The target is an HD domain-containing protein from Apibacter muscae, possibly just one domain of it. The binder is a 126-residue nanobody.

Target sequence: MNYYQLVQDARQFSILAHKEQKYGAYPYDIHLGHVVEVLIRNAVGFYSEEDYTLLAVAWLHDILEDTNTSKEQLNIRFNINIAEIVYALTDGKGNTRKEKKEEVYKKIIYNQEAIIVKLADRIANVEFSLIHGNIEKIKKYYTEQKDLENYIKPNISTNLGKILFEYLEKIFTNNIYLIK

Starting nanobody: QVQLQESGGGLVQAGGSLRLSCAASGNIFNIISMGWYRQAPGKERELVASIFLLGLTIYADSVKGRFTISRDNAKNTVYLQMNSLKPEDTAVYYCAAFNPLLPSSSGLTVSSNFYWGQGTQVTVSS

Backbone model:
């Protein structure tokens, strides 16, 4: 399998699937590309299957949540491992936002690639909010940081996951004045 | 500490073009993006364009298709090509280097996450 082409296919597929979706005033692929940038900036390269899997998942991570794409389509188009990681990152089927959140975290914590992409996704959202001065979003993410502390932090077993979580903690510590 | 050297502003007629540049030096290892903000009289400073280390670009809606940000990583320099300029583009343009980990002992705004250039005036006459 050509893993470089796999990532390019994931990029193109996700851009098409999200083509009508916005991220603030921007096309949604800006957010997806930002998650990829966070991973590569933190030494995810093009050297191993694990690297390519993380990058492909970063492009695809919201596709089950936000589009008509199915898990079966991801398995056929890419592979079962990518489809399972994206599924782990997708909200649960509970009746409330709280129940949906709790179910998704239970799925995430048993998959280190899902943990890594979840953290990179949050970092991208926080960095984007800081660049745009969106205080309301920064406060929201600070509140949600407790979920990451409770569910994600105890379950990180990779060096990359630890680096990403520590970076996120430092962002909020250094920007506490914006929150209070 | 990071120093930002800006150049390229000036006076231009509507429909014209300008190119801004900004070179970064000093302790740049924690800078994750560079870009341009602008401030018109009586208005708050607003994002114009930003570029990350690996080339991801973000543009304000008001400049999309007219402005292009680019980066020369070997020189730690960013450029803003401004085409089809309009009078509403008139402002002081500030180069900005983003570090979300900048500590703020007294800051109350997001501007504390940036190193700032001194600003360059861009004036677009009708």
């Amino acid at each position: 399998m050509n893993y470089y082409q796999l990532v390019q296919d994931a990029r193109q597929f996700s851009i098409l699937a999200h083509k009508e979706q916005k991220y603030g005033a921007y096309p949604y692929d800006i957010h997806l590309g930002h998650v990829v940038e966070v991973l590569i900036r933190n030494a995810v390269g093009f050297y191993s299957e694990e690297d390519y899997t993380l990058l492909a998942v970063a492009w695809l991570h919201d596709i089950l949540e936000d589009t008509n794409t199915s898990k079966e389509q991801l398995n056929i188009r890419f592979n079962i491992n990518i489809a399972e990681i994206v599924y782990a990152l997708t909200d649960g089927k509970g009746n409330t936002r709280k129940e949906k959140k709790e179910e998704v975290y239970k799925k995430i914590i048993y998959n280190q690639e899902a943990i890594i992409v979840k953290l990179a996704d949050r970092i991208a959202n926080v960095e984007f909010s800081l660049i745009h001065g969106n205080i309301e979003k920064i406060k929201k993410y600070y509140t949600e940081q407790k979920d990451l502390e409770n569910y994600i932090k105890p379950n990180i077993s990779t060096n990359l996951g630890k680096i990403l979580f520590e970076y996120l903690e430092k962002i909020f510590t250094n920007n506490i004045y914006l929150i209070k | 500490q990071v120093q930002l050297q800006e150049s390229g502003g000036g006076l231009v007629q509507a429909g014209g073009s300008l190119r801004l540049s900004c070179a970064a030096s000093g302790n740049i290892f924690n800078i994750i993006s560079m870009g341009w903000y602008r401030q018109a009289p009586g208005k708050e400073r607003e994002l114009v364009a930003s570029i990350f280390l690996l080339g991801l670009t973000i543009y304000a809606d008001s400049v999309k298709g007219r402005f292009t940000i680019s980066r020369d990583n070997a020189k730690n320099t960013v450029y803003l090509q401004m085409n089809s300029l309009k009078p509403e583009d008139t402002a002081v343009y500030y180069c900005a280097a983003f570090n979300p980990l900048l500590p703020s002992s007294s800051g109350l705004t997001v501007s504390s996450n940036f190193y700032w250039g001194q600003g360059t005036q861009v004036t677009v006459s009708s």

The site is mostly helical, covering target I30 to R41, E127 to I131 and Y167 to Y177, with a loop at Y26. At the start, the nanobody's CDR2 faces the first stretch and CDR3 the other two. Numbering is sequential along each chain, not an antibody scheme, and all swaps are in the nanobody. Every structure and outcome here is a computed prediction; nothing comes from an assay.

## Step 1: P103N

P103N in CDR3 improves predicted binding and becomes the working design. Proline only grazes target N174, and asparagine grazes that residue and Y177. Elsewhere, CDR2's L53 gains contact with target R41, while framework L47 leaves target I131. The local contacts hardly explain the gain, though removing proline may free the loop's backbone.

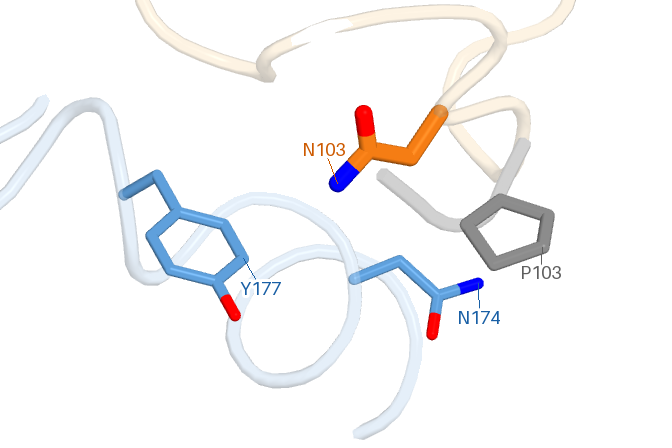
P103N near target N174 and Y177, with the old side chain gray, the new one orange and target residues blue. In every panel, a dashed line is a polar contact in that particular model; the text counts only contacts that most of the models share.

## Step 2: Y59N, P100H

Y59N in CDR2 with P100H in CDR3 brings a large predicted loss. Y59 only brushes target Y26, whereas P100 rests against target E127 and hydrogen-bonds through its backbone to N175. The variant cannot be placed reliably, leaving the cause open.

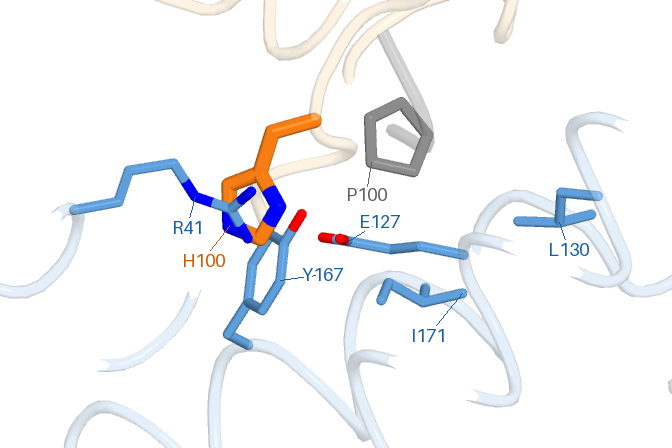
P100H laid onto the earlier pose, near target E127, Y167 and I171.

## Step 3: F52Q, L54R

Predicted binding is sharply reduced by F52Q and L54R in CDR2. F52 lies against target H34, E37 and I131, and L54 against target E37 and I40. No dependable complex emerges with the polar replacements, which may forfeit this nonpolar packing.

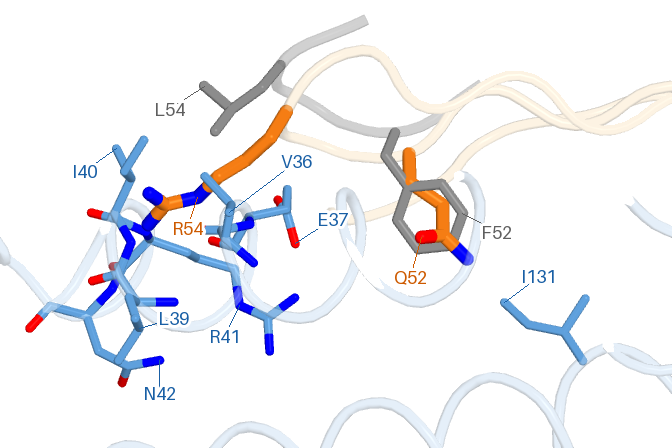
F52Q and L54R laid onto the earlier pose, near target E37, I40, R41 and I131.

## Step 4: I32M

I32M in CDR1 causes a large predicted loss. Isoleucine nestles against target R41 and E127; methionine finds no lasting partner, the nanobody shifts, and its L53 leaves target R41. A compact, branched side chain seems to fit better than a long, flexible one.

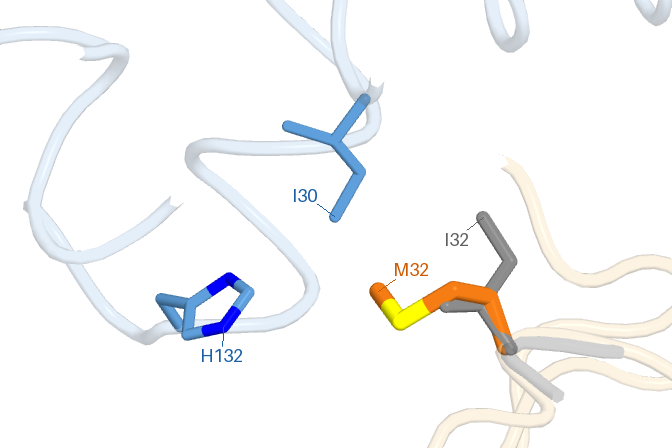
I32M near target I30 and H132, with the old binder laid onto the new pose.

## Step 5: L108Y

With L108Y in CDR3, predicted binding is essentially unchanged, so leucine stays. Leucine skims target L178, and tyrosine only skims that residue and Y177, suggesting a peripheral position. A new contact between the nanobody's F114 and target I131 brings no net benefit.

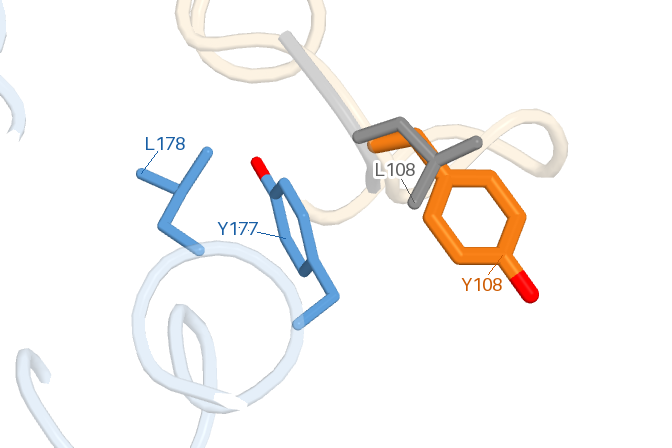
L108Y beside target Y177 and L178.

## Step 6: L56S

L56S in CDR2 greatly reduces predicted binding. Leucine leans on target H34, whereas serine hydrogen-bonds to target E37 through both backbone and side chain. Those bonds apparently cannot replace nonpolar cover over the histidine ring.

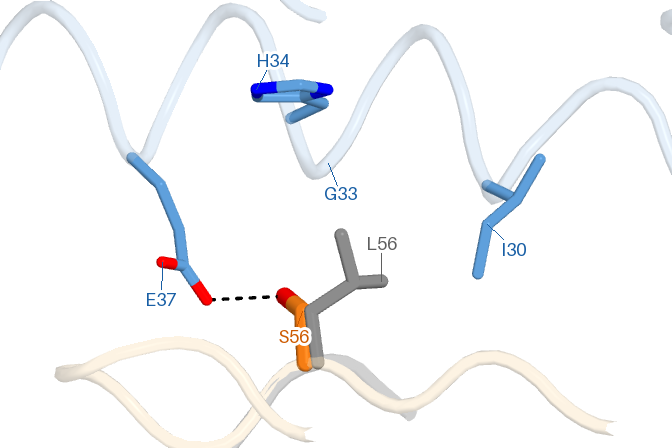
L56S beside target G33, H34 and E37.

## Step 7: L101N, L108V

L101N and L108V, both in CDR3, give a predicted loss. L101 lies along target Y167, K170 and I171, with a backbone hydrogen bond to N174. Asparagine adds bonds to target N174 and the I171 backbone but gives up Y167, while position 108 remains marginal. Lost hydrophobic contact is a plausible but unisolated cause.

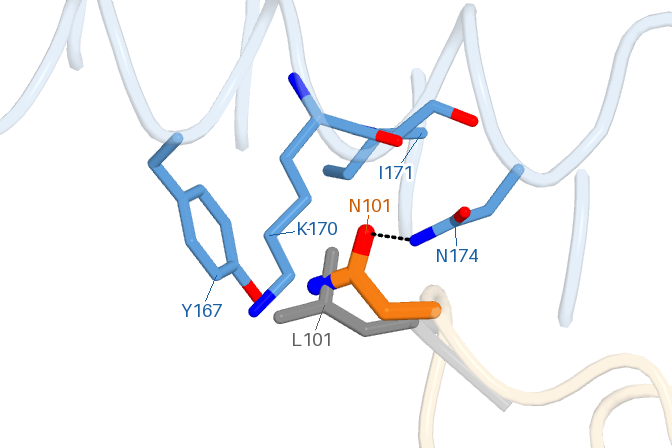
L101N among target Y167, K170, I171 and N174.

## Step 8: L56F, L101Y

Pairing L56F with L101Y reduces predicted binding severely. F56 spreads over target I30, G33, H34 and E37, but its neighbours L53 and L54 lose target R41 and E37, respectively. Y101 drops target I171 and the N174 bond. Either ring may be too bulky.

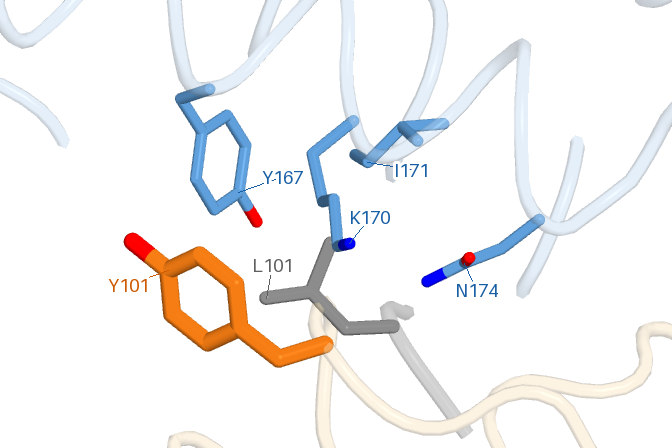
L101Y among target Y167, K170, I171 and N174.

## Step 9: L56V, G107V

A large predicted loss follows L56V with G107V. The shorter V56 meets target G33 instead of H34. In CDR3, glycine's faint contact with target Y177 and L178 disappears. Poor reach at 56 or a stiffer loop at 107 could be responsible.

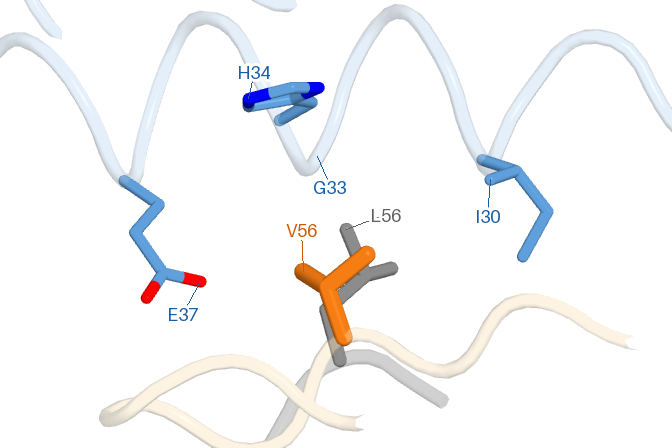
L56V beside target G33, H34 and E37.

## Step 10: L56Y

L56Y alone reduces predicted binding. Tyrosine keeps target H34, adds I30 and G33, and hydrogen-bonds to the I30 backbone, while the nanobody's L53 loses target R41. The broader contact may come at the expense of how CDR2 sits.

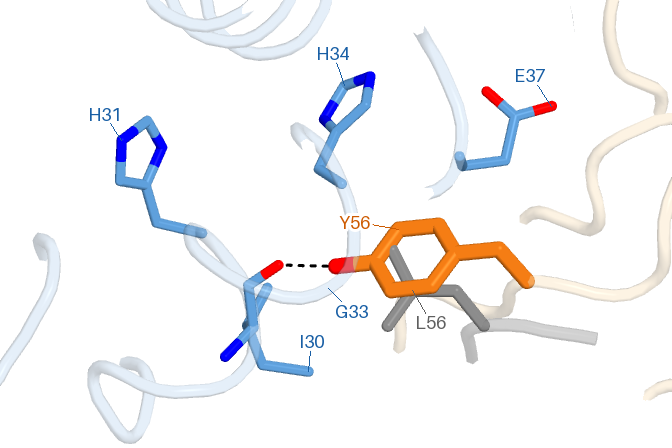
L56Y beside target I30, G33 and H34.

## Step 11: N103S, S106L

N103S with S106L in CDR3 produces a large predicted loss, and the variant has no reliable placement. N103 only brushes target N174 and Y177, and S106 has no regular partner, so the contacts do not explain the drop.

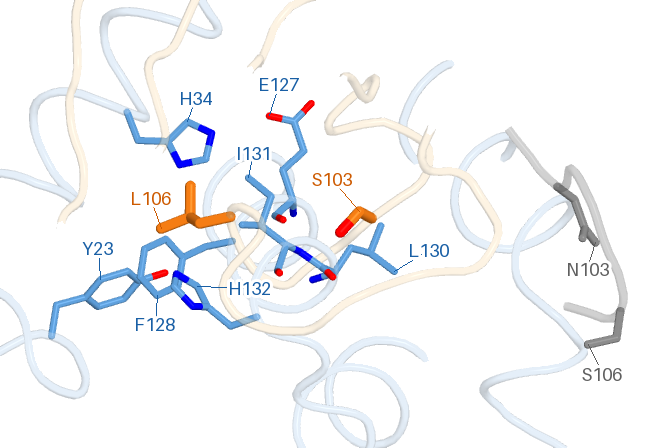
N103S and S106L laid onto the earlier pose, with target H34, F128, I131 and H132 among the residues drawn.

## Step 12: L101Q, N103S

Predicted binding is reduced by L101Q with N103S. Glutamine keeps target K170 and the N174 bond but loses Y167 and I171, while S103 settles against target N174. As in step 7, a polar residue at 101 gives up hydrophobic contact, though the swaps cannot be separated.

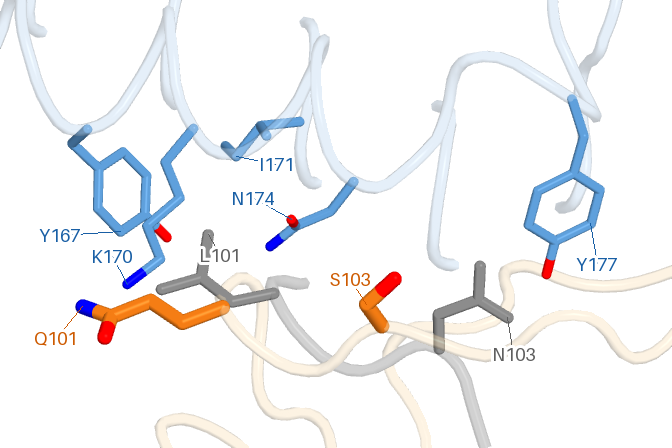
L101Q and N103S near target Y167, K170, I171, N174 and Y177.

## Step 13: L56F, P100M

L56F with P100M leads to a heavy predicted loss. The originals contact target H34 (L56) and target E127 and N175 (P100); the variant cannot be positioned with confidence. Both replacements of P100 end this way, hinting that proline shapes CDR3, but neither comes alone.

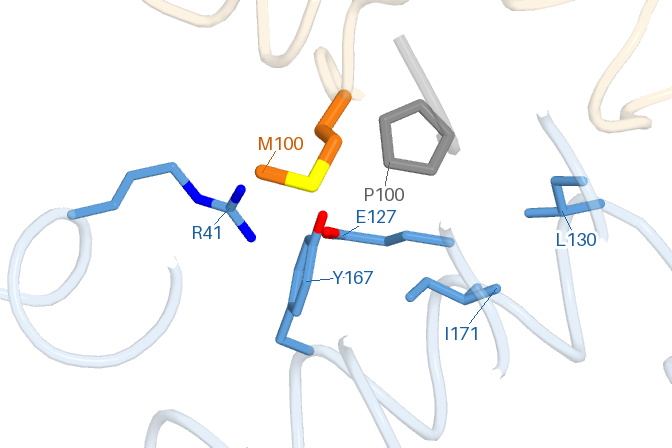
P100M laid onto the earlier pose, near target E127, Y167 and I171.

## Step 14: L53K, T109G

L53K in CDR2 and T109G in CDR3 yield a predicted gain, and both join the working design. Lysine gives up leucine's contact with target R41. Where threonine grazes target L178, glycine makes a backbone hydrogen bond to target Y177, perhaps helped by its flexibility. The nanobody's L47, Y59 and P100 also engage target I131, Y26 and I171, respectively. Neither swap can take sole credit.

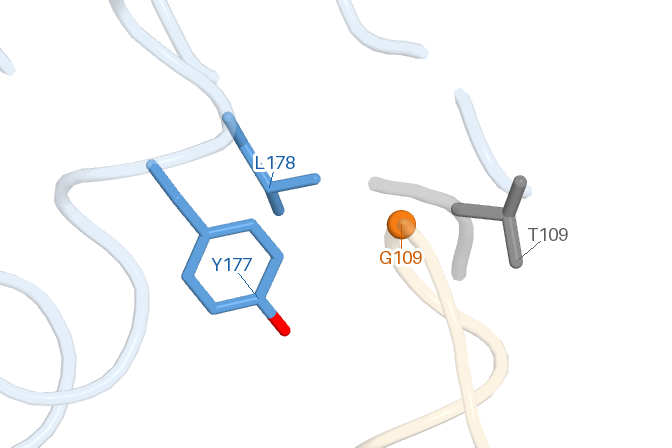
T109G beside target Y177 and L178.

## Step 15: N103Y

N103Y strongly reduces predicted binding. Tyrosine presses against target N174 and Y177, which asparagine only grazes, but the nanobody's P100 loses target Y167. The ring may pull CDR3 out of its preferred position.

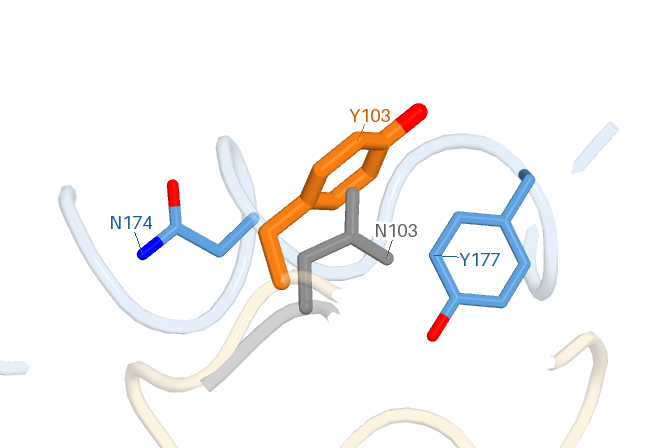
N103Y beside target N174 and Y177.

## Step 16: L56I, L101T

L56I with L101T results in a predicted loss. Isoleucine trades target H34 for G33 and E37. Threonine keeps all of leucine's partners, target Y167, K170, I171 and N174, which points tentatively to position 56, although threonine also offers less nonpolar surface.

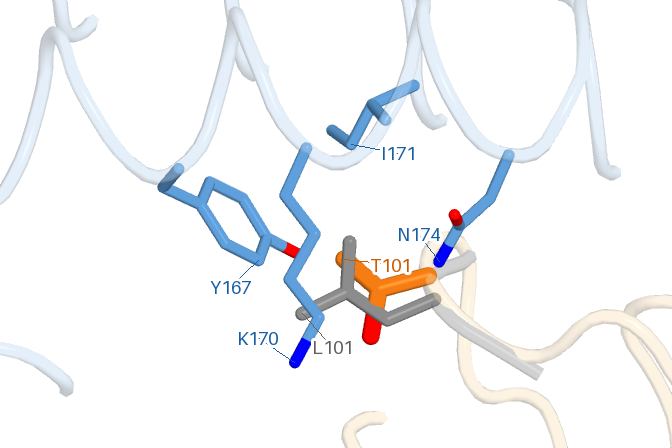
L101T among target Y167, K170, I171 and N174.

## Step 17: L54A

Predicted binding is improved by L54A, which enters the working design. Alanine keeps leucine's contacts with target E37 and I40 and adds R41. The backbones of K53, A54, G55 and L56 now all hydrogen-bond to target E37, while framework Y37 and L47 let go of target I131 and H132. The smaller side chain probably lets CDR2 close around the carboxylate.

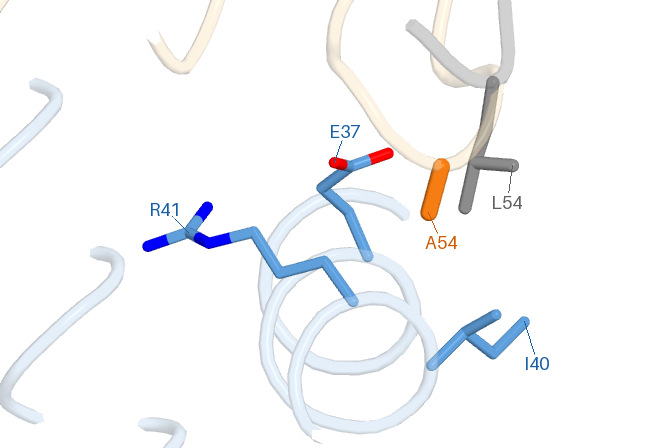
L54A beside target E37, I40 and R41.

## Step 18: S104N, S112I

S104N and S112I in CDR3 leave predicted binding about the same and are not kept. Both serines just reach target Y177. N104 loses that touch and I112 meets target L178, so the effects may be small or may cancel.

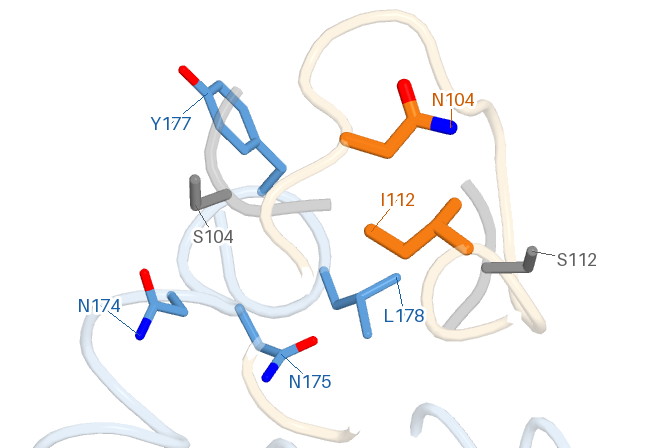
S104N and S112I near target N174, N175, Y177 and L178.

## The resulting design

The best design is that of step 17, carrying L53K, L54A, P103N and T109G. Its predicted binding is greatly improved over the start, and its interface is modelled with confidence.

Final nanobody: QVQLQESGGGLVQAGGSLRLSCAASGNIFNIISMGWYRQAPGKERELVASIFKAGLTIYADSVKGRFTISRDNAKNTVYLQMNSLKPEDTAVYYCAAFNPLLNSSSGLGVSSNFYWGQGTQVTVSS

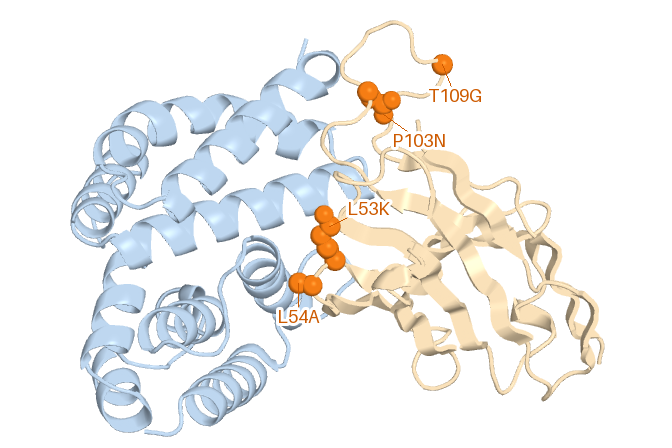
The whole final complex, target pale blue and binder pale orange, with changed side chains as orange spheres.

## What this target wants

The predictions favor a CDR2 whose backbone, from 53 to 56, hydrogen-bonds to target E37, with a small alanine at 54. Leucine at 56 covers target H34 and beats both serine and tyrosine in single swaps. Isoleucine at 32 suits target R41 and E127. F52 and F98 supply aromatic packing around target I131, though neither is tested alone.

In CDR3, the predictions favor keeping P100 by target Y167 and N175, leucine at 101 against target K170 and I171, and asparagine at 103 beside target Y177. The evidence for 100 and 101, like that for K53 and G109, comes only from paired swaps.

They argue against methionine at 32, aromatic bulk at 56 or 103, and trading leucine's nonpolar contact for side-chain hydrogen bonds. Extra contacts at one position do not by themselves make a predicted gain.